Side-chain swaps in an antibody Fv against a bacterial NIPSNAP domain-containing protein

The target, a NIPSNAP domain-containing protein: MITYIELWKAKSTWNDLSKEERENYTNGLGPAIQKLLDNGVQIISWGANDTATVKKVGYDYFAVWSFPSEDAAREFEKMVESVGWHNYFDQVNASGMTTSPQEVIGQMIQAEALAV

The starting Fv, with VH and VL each numbered sequentially: VH: EVQLQESGPSLVKPSQTLSLTCSVTGDSITSDRWSWIRKFPGNKLEYMGYIGKSGSTYYHPSLKSRISITRDTSKNQYYLQLNSVTTEDTATYYCARHLFDYWGQGTSVTVSS VL: DIVLTQSPATLSVTPGDSVSLSCRASQSVLNQLHWYQQKSHESPRLLIKYASKLESGIPSRFSGSGSGTDFTLSINSVETEDFGMYFCQQSLQLHFTFGGGTKLEIK

In silico complex, binder last:
């Protein structure tokens, strides 16, 4: 299982769209998202970043996903590129194998460099 | 009713700058995005770029080094500037609104020595 | 760039015939595919937006279908005013691209 975090904000190219264009773009994504869910991808949470958050990131929205495999995550990234998402949004990602707090803390204590 | 009208020279010499004006009536150029599109001999249409609501621009990558789209909101006009033209820039040039519900009549531009 | 391939290049028909024009994209454009008509000495005219939505003022004999990579413009019972060029255009990627066109001409 891979945990995958997306953080994005709109570019001027998104803001320049009409409401109708934004609606048609986002509605066109629905079937692609449903296909991911049908293939074992899970939405953990989506939301808007709160402006009151301490040490907040410079992005407006977040999404957290669970992928059944690395291959599923790579296919997701290809789909995101193919639908033109990055024309409209500046985005950063974080992802990796879902483990446990105990495993992560253990790695921090040993001060090992993480393998890619 | 929204109307667009292109104006500018019909003949430009190679290496010069092509400058066109689109005059808009019936809508404000700050309320939508406004594009330039050209049609080559042989009926090939090419999207060139736009100027958006805020005045931000987007240009086709193949033209990015030579193209500039600007506007004058007080005249409700927007402009195309295409630098260093060649005979391959010979085309009919259109201005168009949005995702392309209104078009100008087009202006024919020939690049020739 | 997303390449849009229109076929046939030319379609010769008699008024009253029903026709279908094809547009194939080199990669998925979702429903972000639009159809234009251009008659001789006229500007392009938007017919269909988002694959299947008929633009206001366009006769109901025009319809569009498809999604992803394969799209069709249909004209039920062609009228003499329908002859001209037809272009598809994608808006999924910002550097919008047009198909090469289909010429609809009288047989």
């Amino acid at each position: 299982m891979i945990t995958y975090i997306e953080l994005w904000k709109a570019k001027s190219t998104w803001n320049d769209l009409s409401k109708e264009e934004r609606e048609n773009y986002t509605n066109g994504l629905g079937p692609a998202i449903q296909k991911l869910l049908d293939n074992g991808v899970q939405i953990i949470s989506w939301g808007a970043n709160d402006t009151a958050t301490v040490k907040k990131v410079g992005y407006d929205y977040f999404a957290v996903w669970s992928f059944p495999s690395e291959d599923a995550a790579r296919e997701f990234e290809k789909m995101v590129e193919s639908v033109g998402w990055h024309n409209y949004f500046d985005q950063v990602n974080a992802s990796g194998m879902t483990t446990s707090p105990q495993e992560v803390i253990g790695q921090m204590i040993q001060a090992e460099a993480l393998a890619v | 009713e929204v109307q667009l009208q292109e104006s500018g020279p019909s003949l430009v010499k190679p290496s010069q700058t092509l400058s066109l004006t689109c005059s808009v009536t019936g809508d404000s150029i700050t309320s939508d995005r406004w594009s330039w599109i050209r049609k080559f001999p042989g009926n090939k249409l090419e999207y060139m770029g736009y100027i958006g609501k805020s005045g931000s621009t987007y240009y086709h990558p193949s033209l990015k080094s030579r193209i500039s789209i600007t506007r004058d909101t007080s005249k409700n006009q927007y402009y195309l500037q295409l630098n260093s033209v060649t005979t391959e820039d010979t085309a009919t040039y259109y201005c168009a609104r949005h995702l392309f519900d209104y078009w100008g009549q087009g202006t024919s531009v020939t690049v020739s020595s | 760039d997303i390449v849009l391939t229109q076929s046939p290049a030319t379609l010769s028909v008699t008024p009253g015939d029903s026709v279908s024009l094809s547009c194939r994209a080199s990669q998925s454009v979702l429903n972000q595919l639009h159809w234009y008509q251009q008659k001789s000495h006229e500007s392009p005219r938007l017919l269909i937006k988002y694959a299947s939505k008929l633009e206001s003022g366009i006769p109901s004999r025009f319809s569009g279908s498809g999604s992803g990579t394969d799209f069709t413009l249909s004209i039920n019972s062609v009228e003499t005013e329908d002859f001209g060029m037809y272009f598809c255009q994608q808006s999924l990627q910002l550097h919008f691209t047009f198909g090469g066109g289909t010429k609809l001409e009288i047989k």

All structures and binding effects here are computed predictions, not measurements.

1. Problem: The starting Fv is the first working design. VH Y50 grazes target T13 and D16, VH S56 grazes S12 and D16, and VL L94 rests against T13, N87 and Y88. Does VH Y50->P + VH S56->E + VL L94->I improve binding?

Solution: No, predicted binding is worse, and the working design stays. VH E56 and H98 gain hydrogen bonds to target S12 and E21 respectively, but P50 loses contact and I94 misses Y88. The lost packing may outweigh the new bonds.

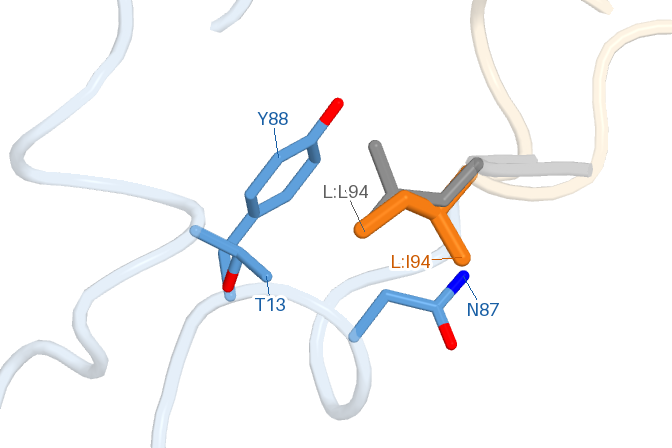
VL L94->I beside target T13, N87 and Y88, with the old side chain gray, the new one orange and target residues blue. Only one of the repeated predictions is pictured each time, with dashes for its possible hydrogen bonds; only those that persist from model to model count as bonds in the text.

2. Problem: VL L92 lies against target Y25 and V83, and VL L94 against T13, N87 and Y88. Could you tell me whether VL L92->I + VL L94->E improves affinity?

Solution: No, modelled affinity drops sharply, and the mutant cannot be placed reliably on the target. Burying a charge where leucine sat is a plausible cost, though isoleucine's different branching could also matter.

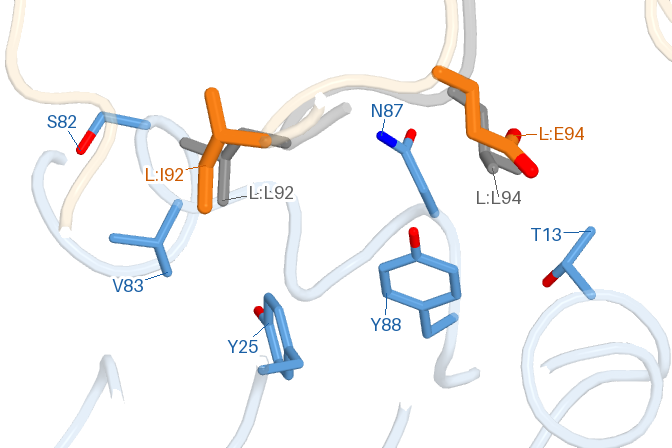
VL L92->I + VL L94->E with target T13, Y25, V83, N87 and Y88.

3. Problem: VL L30 sits against target G28 and V83, and VL L92 against Y25 and V83. How does VL L30->Y + VL L92->Y look for binding?

Solution: Poor; predicted binding deteriorates greatly, with no dependable bound structure. Two aromatic rings may be too bulky for the space around target V83.

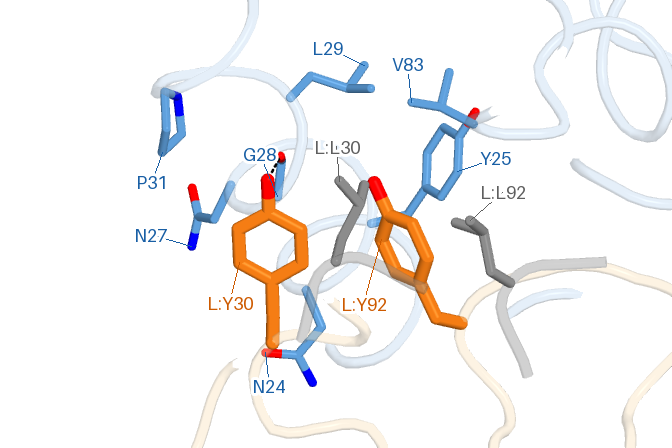
VL L30->Y + VL L92->Y with target Y25, G28 and V83.

4. Problem: VH G52 brushes target D16. VH K53 makes backbone-mediated hydrogen bonds with target D16 and L17, close to the similarly charged R22. Does VH G52->R + VH K53->Y improve binding, or is it a liability?

Solution: It is a major predicted liability, leaving the binding geometry uncertain. Tyrosine removes a positive charge near R22, but arginine adds another and may crowd a loop that closely approaches the target's backbone.

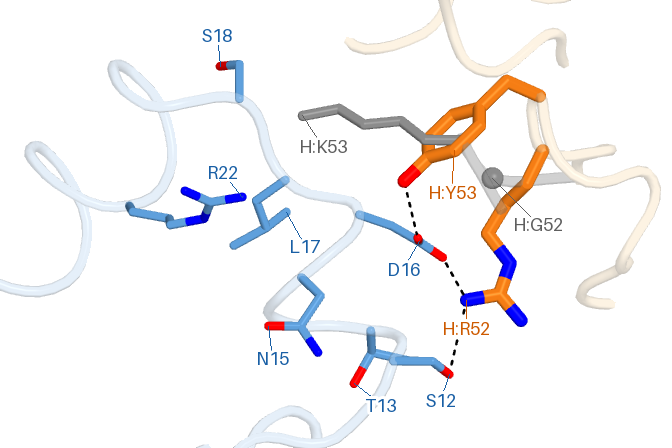
VH G52->R + VH K53->Y with target D16, L17 and R22.

5. Problem: VH R33 forms a salt bridge with target E21, which VH L99 skims, and VL S28 skims target S82. Which binds more strongly, VH R33->L + VH L99->F + VL S28->K or the working design?

Solution: The working design, by a wide computed margin. The mutant finds no convincing placement. Leucine cannot pair with E21's negative charge, making the R33 swap a likely contributor.

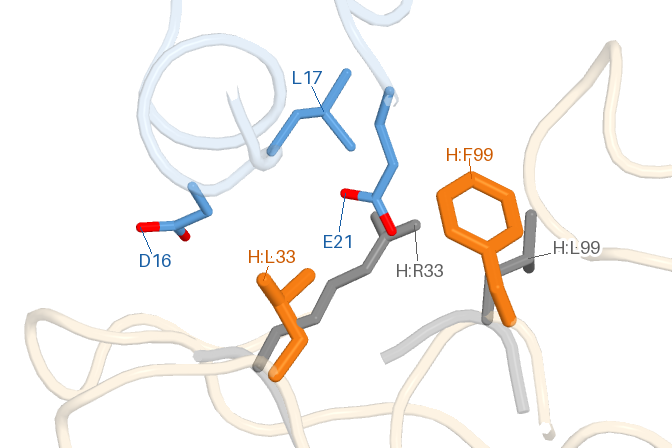
VH R33->L + VH L99->F with target D16, L17 and E21.

6. Problem: VH L99 only just reaches target E21, and VL S52 has no lasting target contact. Does VH L99->P + VL S52->N improve binding?

Solution: Yes, predicted binding improves, and both swaps enter the working design. P99 still only grazes E21 and N52 stays clear, so contacts do not explain the gain. Proline might stiffen CDR-H3 in a useful shape.

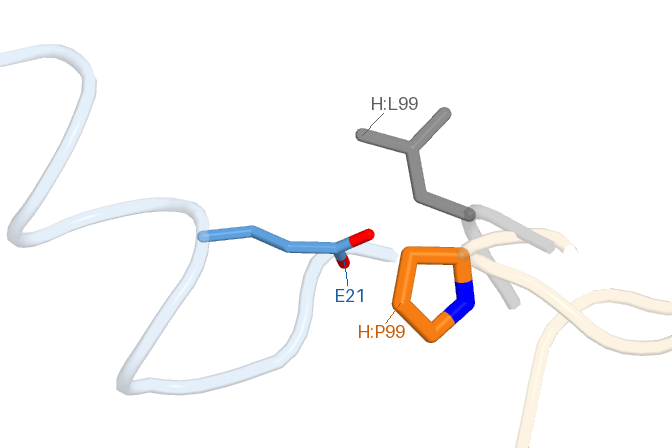
VH L99->P beside target E21.

7. Problem: VH S56 now hydrogen-bonds to target D16, VL L30 leans on target V83, and VL F96 makes no consistent contact. Could you say whether VH S56->G + VL L30->I + VL F96->S improves affinity?

Solution: Yes, expected affinity rises, and all three swaps carry forward. G56 and S96 do not engage the target, but I30 nestles against Y25, G28 and V83. Neighboring VL N31 gains a hydrogen bond to target N24's backbone and contact with G28. This snugger fit may offset the lost S56 bond, along with VL L92's lost contact with Y25 and VL Q93's lost bond to N87.

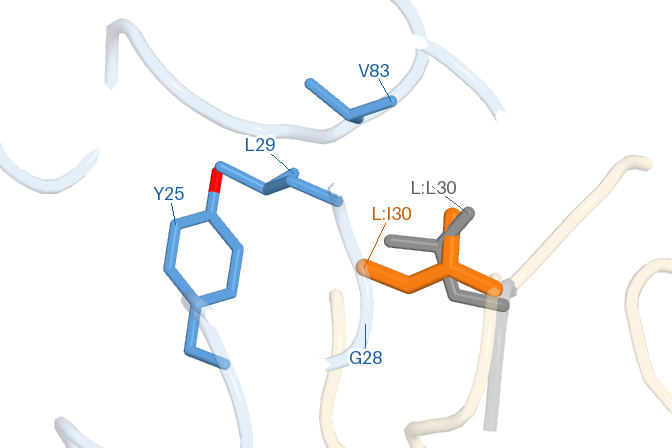
VL L30->I with target Y25, G28, L29 and V83.

8. Problem: VH R33 pairs with target E21 and lies along D16, which VH G52 brushes. VL Y50 rests on target N24. How does VH R33->N + VH G52->Y + VL Y50->E look for binding?

Solution: Very poor; computed binding falls steeply, and no trustworthy complex emerges. Losing a positive charge and adding a negative one probably suits this acidic surface badly, and Y52 may crowd it.

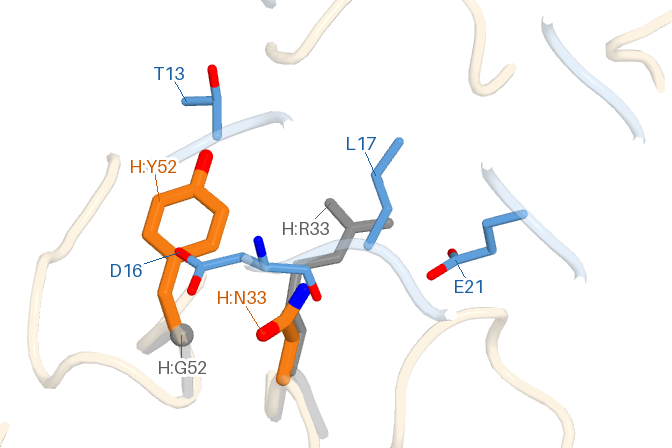
VH R33->N + VH G52->Y, overlaid on the earlier design's pose, with target T13, D16, L17 and E21.

9. Problem: VH D32, Y58 and F100 all lack persistent target contacts. Does VH D32->H + VH Y58->I + VH F100->L help binding, or is it a liability?

Solution: It improves predicted binding, and the working design takes all three. Only I58 reaches the target, lightly, at T13. Unchanged VH S54 gains hydrogen bonds to target D16, suggesting an indirect benefit through how CDR-H2 sits.

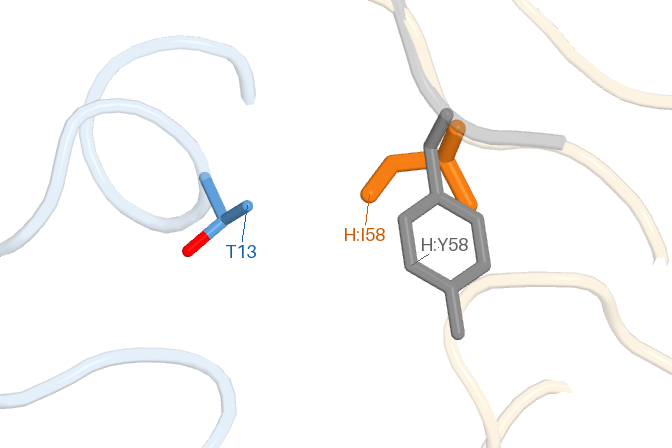
VH Y58->I beside target T13.

10. Problem: VH R33 meets target D16 and pairs with E21, VL K49 pairs with E20, and VL L94 covers T13, N87 and Y88. How does VH R33->H + VL K49->H + VL L94->N rank against the working design?

Solution: The working design is predicted to bind far more strongly, and the mutant's position is unresolved. Mostly neutral histidines probably sustain neither salt bridge, while asparagine offers less nonpolar surface than leucine.

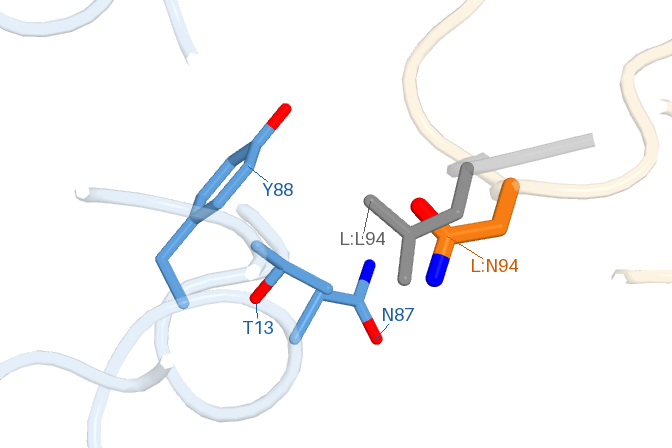
VL L94->N with target T13, N87 and Y88.

11. Problem: VH G52 grazes target D16 and VH H98 grazes E21. VL L92 presses on target V83 and has a backbone hydrogen bond with N87. Does VH G52->M + VH H98->Y + VL L92->D improve binding?

Solution: No, modelled binding is much worse. M52 and Y98 make fuller contact with D16 and E21, but D92 merely skims the patch around V83. VH K53 trades its bond to target L17 for one to D16's backbone, and VH S54 loses a bond to D16. A charge beside nonpolar V83 and a disturbed CDR-H2 could both contribute.

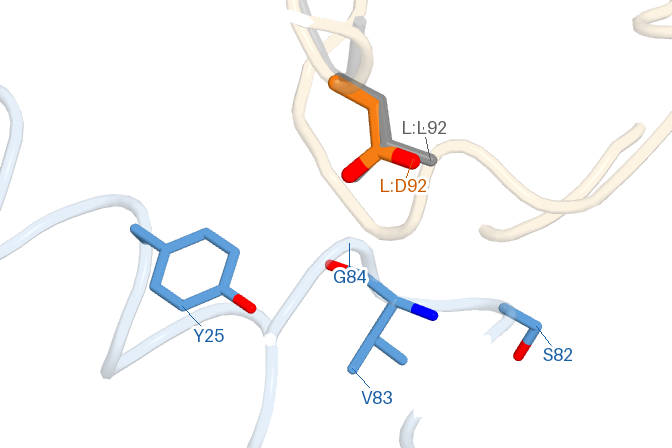
VL L92->D with target Y25, S82, V83 and G84.

12. Problem: VH Y50 lightly meets target T13, VH G52 brushes D16, and VL K49 forms a salt bridge with E20. Could you tell me whether VH Y50->D + VH G52->T + VL K49->A improves affinity?

Solution: No, predicted affinity drops a long way. T52 hydrogen-bonds to D16 and VH H98 to E21, but D50 and A49 lose touch with the target. VH R33 also releases D16 and E21, and VH K53 loses its backbone bond with D16. The new bonds apparently cannot replace the salt bridges.

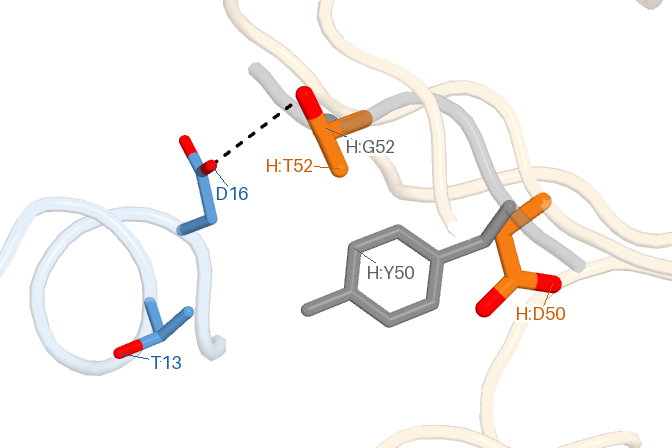
VH Y50->D + VH G52->T with target T13 and D16.

13. Problem: VH R33 engages target D16 and E21, VL Y50 lies on N24, and VL L94 on T13, N87 and Y88. How does VH R33->L + VL Y50->I + VL L94->E look for binding?

Solution: Poor; expected binding deteriorates severely. L33 still meets D16 and I50 still meets N24, but the E21 salt bridge disappears, E94 keeps only N87, and CDR-H2 loses hydrogen bonds. Packing alone seems no substitute for arginine's charge, though glutamate may share the blame.

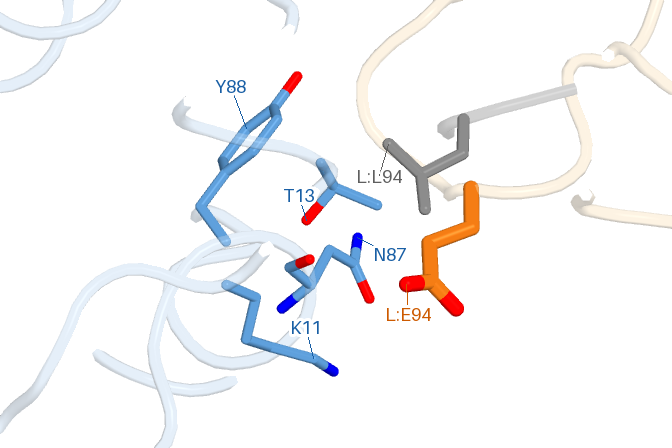
VL L94->E with target K11, T13, N87 and Y88.

14. Problem: VH S54 hydrogen-bonds to target D16, VL N31 bonds to N24's backbone and touches G28, and VL S91 grazes Y88. Does VH S54->N + VL N31->Y + VL S91->N improve binding, or is it a liability?

Solution: It is a large computed liability. N54 only brushes D16, Y31 keeps G28 without the N24 bond, and N91 still grazes Y88. VL I30 also loses target Y25. The larger side chains probably spoil close-range hydrogen-bond geometry.

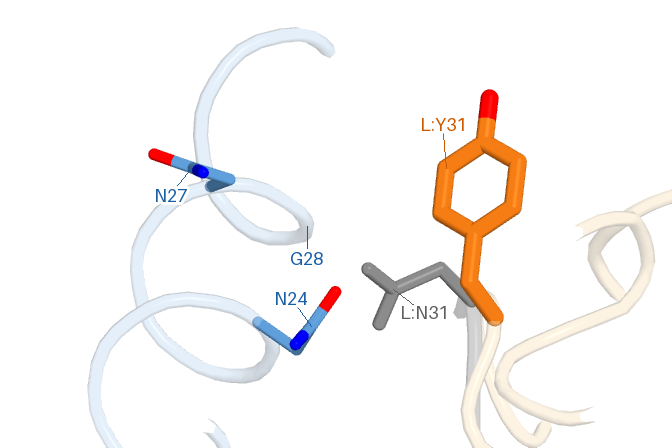
VL N31->Y with target N24, N27 and G28.

15. Problem: VH Y50 skims target T13, VL I30 fits against Y25 and V83, and VL Q32 grazes N24 and Y25. Which binds more strongly, VH Y50->R + VL I30->L + VL Q32->E or the working design?

Solution: The working design is predicted to be much stronger. R50 makes no stable contact, L30 keeps only V83, and E32 grazes the same residues as before. VH K53 and S54 lose bonds to target L17 and D16, so arginine may unsettle CDR-H2 while the VL packing loosens.

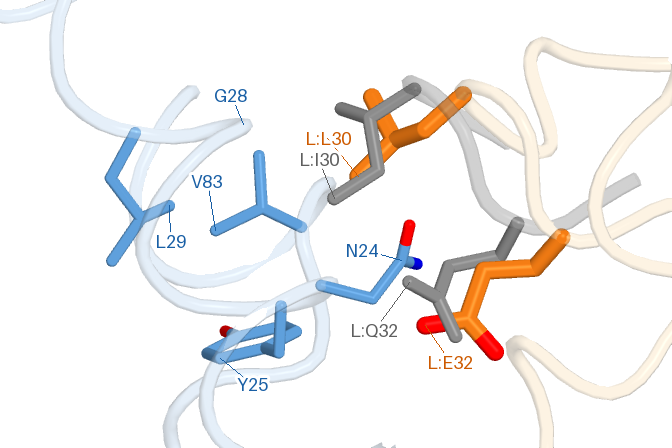
VL I30->L + VL Q32->E with target N24, Y25, G28 and V83.

The best design overall is mutant 9, predicted to bind far better than the start. It carries VH D32->H + S56->G + Y58->I + L99->P + F100->L and VL L30->I + S52->N + F96->S.

Its sequence: VH: EVQLQESGPSLVKPSQTLSLTCSVTGDSITSHRWSWIRKFPGNKLEYMGYIGKSGGTIYHPSLKSRISITRDTSKNQYYLQLNSVTTEDTATYYCARHPLDYWGQGTSVTVSS VL: DIVLTQSPATLSVTPGDSVSLSCRASQSVINQLHWYQQKSHESPRLLIKYANKLESGIPSRFSGSGSGTDFTLSINSVETEDFGMYFCQQSLQLHSTFGGGTKLEIK

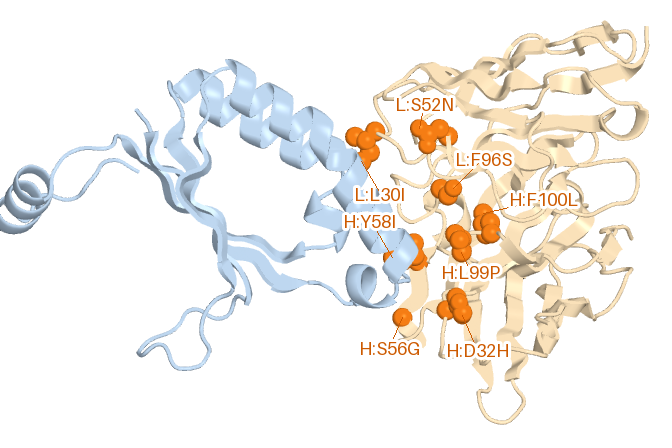
The final complex, with the target pale blue, the binder pale orange and side chains that differ from the start as orange spheres.

What does this target want from a binder? The predictions favor positive charges at VH R33 and VL K49, facing target E21 and E20. They favor aliphatic side chains at VL I30, L92 and L94, against the surface formed by target Y25, V83, T13, N87 and Y88. Hydrogen bonds come from VH K53 and S54 around target D16, and from VL N31 and K53 at target N24, where VL Y50 also rests. VH P99 sits against target E21 in the final model.

Swaps were never tested singly, so these preferences are inferences. The predictions disfavor mutants that remove the salt bridges, enlarge VH G52, replace VH Y50, or put charged, polar or aromatic residues at the aliphatic VL positions. Even exchanging leucine and isoleucine there may matter. The favored mutants keep the charged anchors and mostly adjust residues at or behind the edge of the interface.